Antibody variants against a PemK/MazF family toxin

The target is a type II toxin-antitoxin system PemK/MazF family toxin: MPPRYKKGDVVVLPFPYTDMTASKTRPVLVVAHPRGTNVIVSQITSQQARKDEYAVSLTKEDFAEGSLPRASFVKANMIMTLAEDMILTKTGVVDKDKMKDIENKLVRIFTQ

The starting antibody Fv, with heavy (H:) and light (L:) chains each numbered sequentially: VH: QITLKESGPTLVKPTQTLTLTCTFSGFPLDDVVAIDSWIRQPPGKALEWLASIFGRDTKSYNPSLKSRLTVTKDTSKNQVVLTMTNMDPVDTATYYCARSEIMDPFYWGQGTLVTVSS VL: DIQMTQSPSSLSTSVGDRVTITCRASQDISYDLAWYQQKPGKAPKLLIYDGNILQSGVASRFSGSGSGTDFTFTISSLQPEDVATYFCQQDYTGPHTFGQGTKLEIK

All structures and effects on binding here come from computer modelling, not measurement.

1. What follows from swapping H: I to L at position 35, where isoleucine rests against target S23, K24 and T25? Prediction: The swap is predicted to be harmless. Leucine keeps only the S23 contact, which suggests that the other two add little here. The start remains the parent sequence.

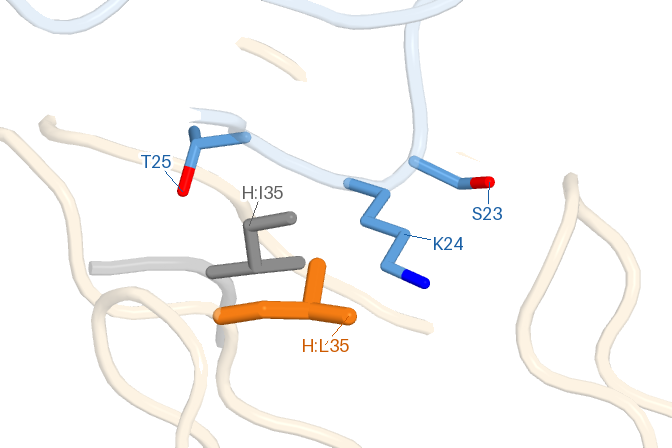
H: I to L at position 35, with the old side chain gray, the new one orange, and target S23, K24 and T25 blue. These views use one predicted model apiece and draw its polar contacts as dashes; a bond that most other predictions lack is treated as absent in the text.

2. What about L: D to S at position 32, where aspartate forms a salt bridge with target R26? Prediction: This candidate is predicted to bind worse and is dropped. It cannot be placed reliably on the target, but the likely cost is the charge pair, which neutral serine cannot supply.

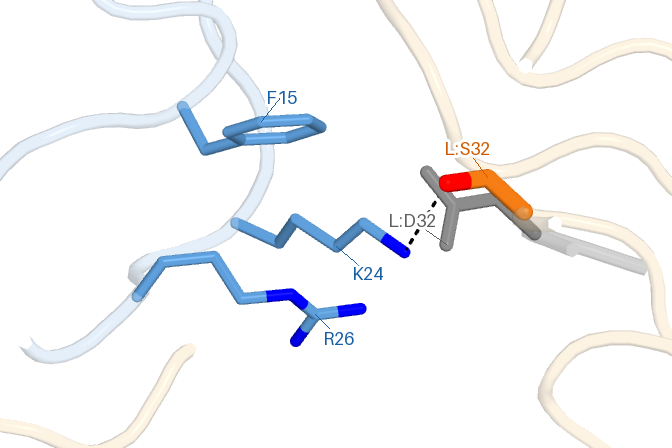
L: D to S at position 32, near target F15, K24 and R26.

3. How do H: V to Y at position 33, H: T to K at position 58 and L: Y to D at position 49 fare together? H:V33 touches target V12 and makes a backbone hydrogen bond to T25, H:T58 has no steady partner, and L:Y49 lies against target R70. Prediction: The combination is predicted to be harmful, and the parent sequence stays. No dependable structure emerges to show which swap is responsible.

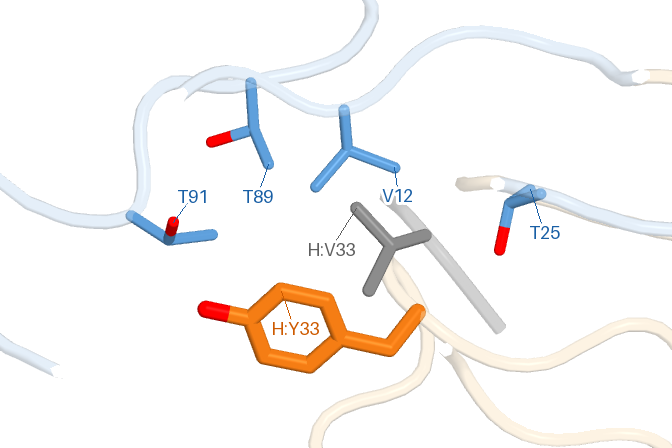
H: V to Y at position 33, with target V12, T25, T89 and T91.

4. What happens with H: V to W at position 32, L: Y to L at position 31 and L: Y to G at position 49? The old residues meet target L88, Q47 and R70, respectively. Prediction: The candidate is predicted to bind far worse and is set aside. Its geometry is uncertain, though tryptophan's bulk or the loss of aromatic packing could contribute.

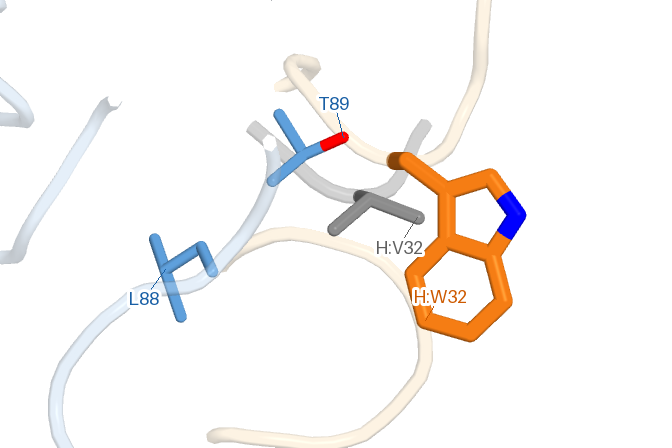
H: V to W at position 32, overlaid on the parent's pose beside target L88 and T89.

5. What is the effect of H: F to D at position 54, where the ring contacts target P14 and A22? Prediction: This candidate is predicted to bind far better and becomes the parent sequence. Aspartate keeps both contacts. H:L chain pairing aside, the surrounding interface adjusts: H:I35 reaches target A22, H:R56 reaches L88, and L:D91 gains a backbone hydrogen bond to R26, while H:V33 leaves V12. A smaller, polar side chain may let the target loop settle closer.

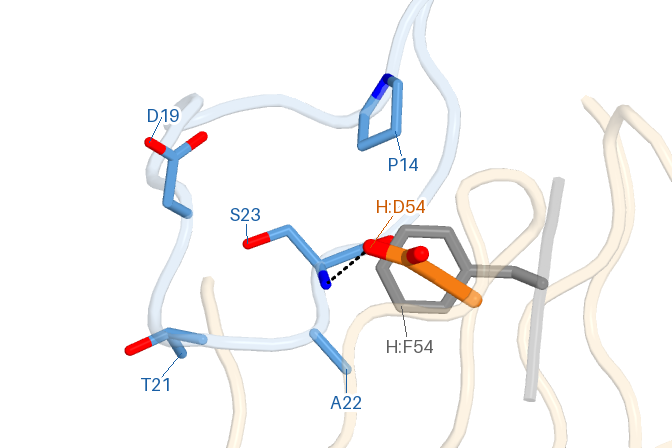
H: F to D at position 54, among target P14, D19, T21, A22 and S23.

6. What comes of combining H: V to T at position 33, H: I to L at position 35 and L: G to A at position 94? Valine touches target T25 and makes a backbone hydrogen bond to it, isoleucine meets A22 through K24, and glycine grazes T21 through S23. Prediction: The set is predicted to be helpful, and all three swaps enter the parent sequence. Their contacts hardly change, while L:D91 and L:Y92 lose backbone hydrogen bonds to target R26, so the contacts do not explain the gain.

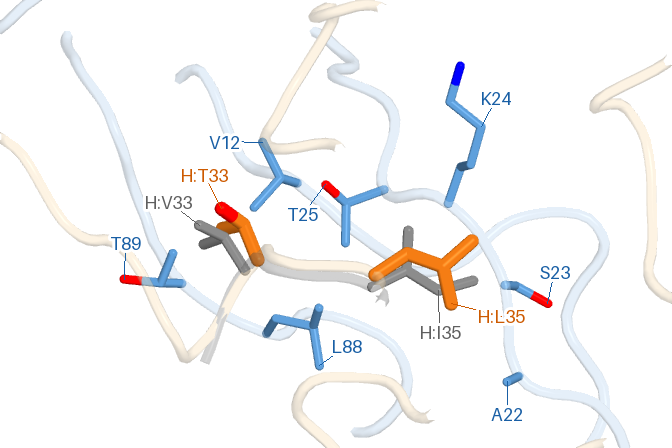
H: I to L at position 35 and V to T at position 33, with target V12, A22 through T25, L88 and T89.

7. How does L: Y to Q at position 92 fare, given that tyrosine leans on target P16? Prediction: Predicted binding is about the same, and the parent sequence stays. Glutamine still meets P16, so the ring seems dispensable. Among other shifts, H:R56 trades target L88 for M86 and loses its hydrogen bond to T21.

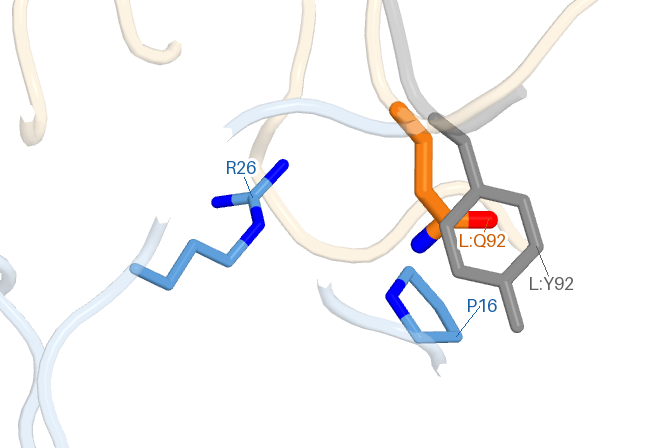
L: Y to Q at position 92, beside target P16 and R26.

8. What about H: R to M at position 56, L: Y to R at position 92 and L: A to Y at position 94? H:R56 touches target P14 and L88 and hydrogen-bonds to the T18 and T21 backbone. L:Y92 meets target P16, and L:A94 skims T21 and A22. Prediction: These swaps are predicted to be very harmful and are discarded. The binding geometry is unresolved. Methionine cannot replace arginine's hydrogen bonds, which is one possible cause.

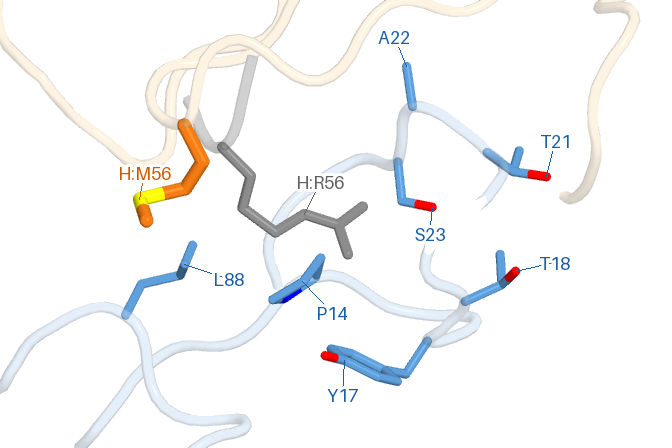
H: R to M at position 56, overlaid on the parent's pose near target P14, T18, T21 and L88.

9. What does H: S to R at position 100 do, where serine only brushes target K24? Prediction: The swap is predicted to be harmless, but is not kept. Arginine puts a positive charge near positive K24. L:D32 gains a salt bridge to that lysine, L:D91 stops packing against it, and L:D50 loses a hydrogen bond to target S46. Gains and costs may cancel.

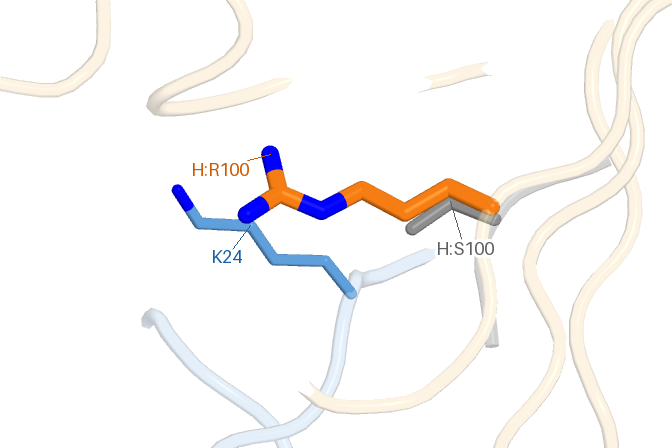
H: S to R at position 100, next to target K24.

10. What follows from H: I to L at position 102, where isoleucine sits against target V12 and P27? Prediction: The candidate is predicted to bind better and becomes the parent sequence. Leucine keeps V12 and exchanges P27 for T25 and R26. Branching farther from the backbone probably fits this strand surface more closely.

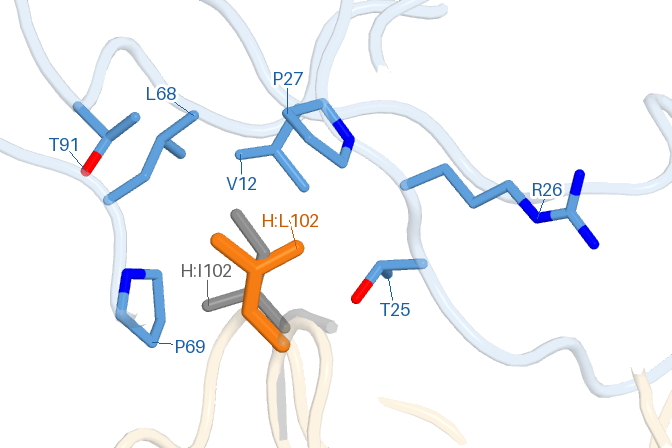
H: I to L at position 102, with target V12, T25, R26 and P27.

11. How about L: Y to V at position 92, where tyrosine now covers target F15 and P16? Prediction: Little change in binding is predicted, and the parent sequence stands. Valine hardly reaches either residue, suggesting that this packing contributes little.

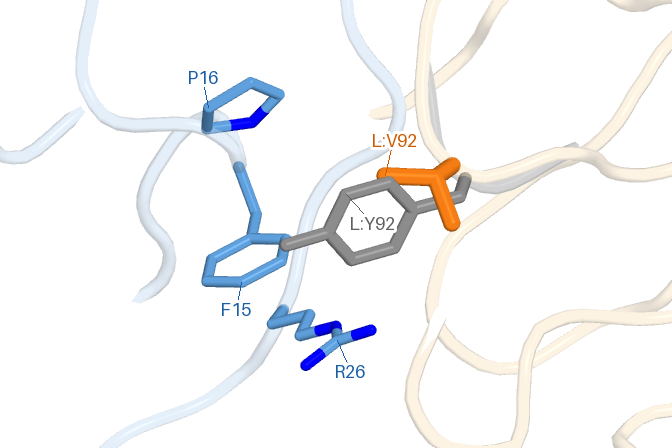
L: Y to V at position 92, near target F15, P16 and R26.

12. What results from H: S to T at position 52, L: N to G at position 52 and L: I to W at position 53? Serine grazes target A22, asparagine hydrogen-bonds to Q47, and isoleucine lightly touches S46 and Q47. Prediction: This candidate is predicted to bind far worse and is dropped. Without a trustworthy pose, removal of the asparagine amide and crowding by tryptophan remain only possible explanations.

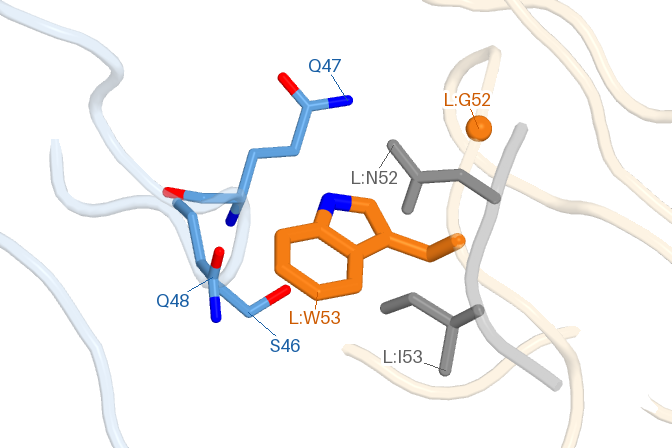
L: I to W at position 53 and N to G at position 52, with target S46, Q47 and Q48.

13. How do H: S to Y at position 60, H: M to Q at position 103 and L: Y to A at position 49 combine? Serine hydrogen-bonds to the target A22 backbone, and tyrosine to R70. Methionine nestles against target P27, L68 and P69, with a backbone hydrogen bond to R70. Prediction: Together they are predicted to be very harmful, so none is kept. H:Q103 retains methionine's contacts and adds hydrogen bonds to target R70 and S72, H:Y60 meets T21 and A22, and L:A49 has no steady partner. The pose shifts, and H:T33 and H:L35 lose packing, which may outweigh the added bonds.

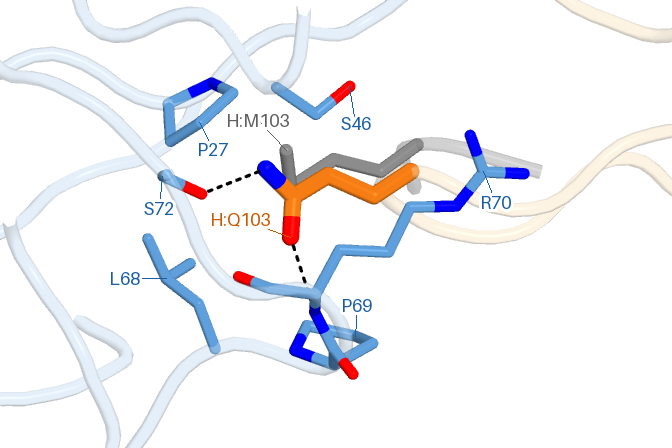
H: M to Q at position 103, among target P27, S46, L68, P69, R70 and S72.

14. What happens with H: R to F at position 56, H: S to H at position 100 and L: N to Y at position 52? Arginine touches target P14 and L88 and bonds to the T18 and T21 backbone, serine brushes K24, and asparagine hydrogen-bonds to Q47. Prediction: Far worse binding is predicted, and the parent sequence stays. H:F56 contacts target P14, M86 and L88, H:H100 meets K24, and L:Y52 rests on Q47 and bonds to the S46 backbone. The new contacts may not repay the lost hydrogen bonds, though no swap is tested alone.

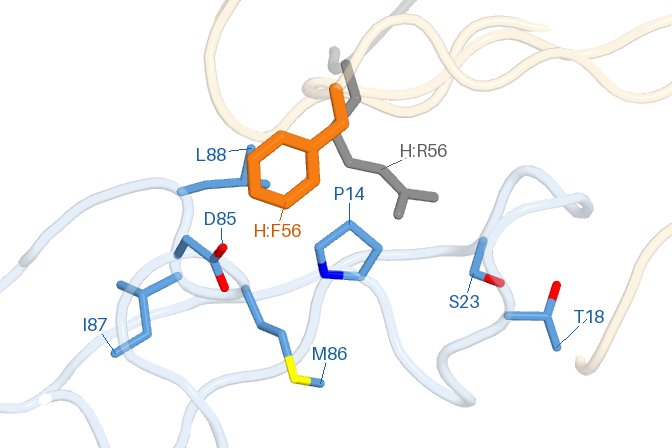
H: R to F at position 56, near target P14, T18, M86 and L88.

15. What does L: T to F at position 93 do, where threonine touches target P16? Prediction: The swap is predicted to be harmful and is not kept. Phenylalanine reaches target P16, T18 and T21, and L:Y49 gains packing against R70, while L:Y92 loses F15. The contacts give no clear explanation, though the ring may crowd the target loop.

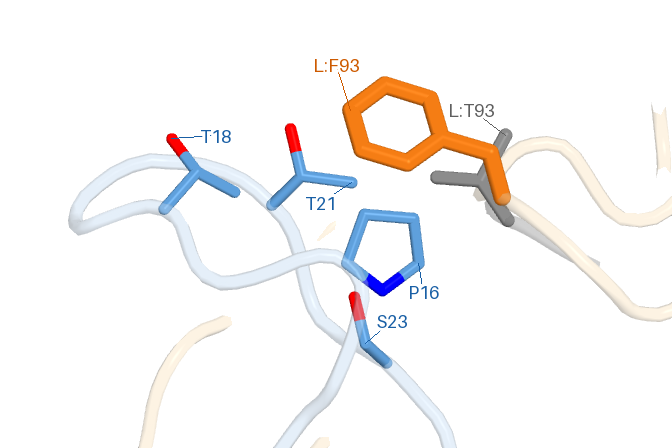
L: T to F at position 93, with target P16, T18, T21 and S23.

Candidate 10 is the best overall and is predicted to bind far better than the start. It carries H:T33, H:L35, H:D54, H:L102 and L:A94: VH: QITLKESGPTLVKPTQTLTLTCTFSGFPLDDVTALDSWIRQPPGKALEWLASIDGRDTKSYNPSLKSRLTVTKDTSKNQVVLTMTNMDPVDTATYYCARSELMDPFYWGQGTLVTVSS VL: DIQMTQSPSSLSTSVGDRVTITCRASQDISYDLAWYQQKPGKAPKLLIYDGNILQSGVASRFSGSGSGTDFTFTISSLQPEDVATYFCQQDYTAPHTFGQGTKLEIK

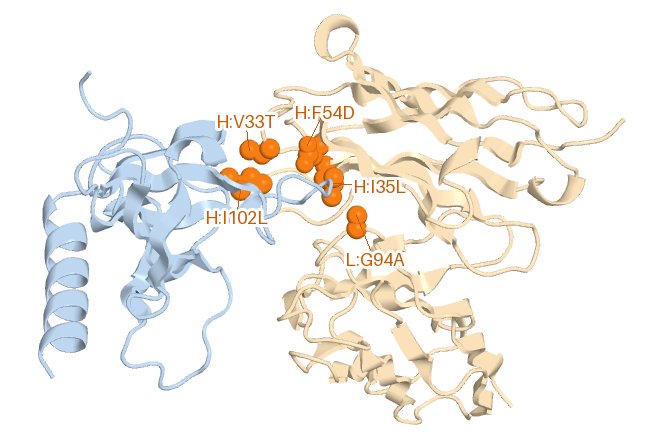
The final complex, with the target pale blue, the binder pale orange, and side chains that differ from the start as orange spheres.

Against this target, the predictions favor small, polar H:D54 beside target A22 and S23, and aliphatic H:L102 against target V12, T25 and R26. They also favor acidic partners for the target's basic residues: L:D32 for R26, L:D91 for K24 and H:D104 for R70, although only the first is tested. H:T33, H:L35 and L:A94 are favored as a group.

The modelled interface also uses hydrophobic H:M103 and hydrogen bonds from H:R56, L:Y49 and L:N52. These appear worth keeping, but the evidence comes only from combined swaps. L: position 92 tolerates glutamine or valine, and H: position 100 tolerates arginine. The predictions argue against removing the charge of L:D32, or placing phenylalanine at H: position 54 or L: position 93, beside the target loop.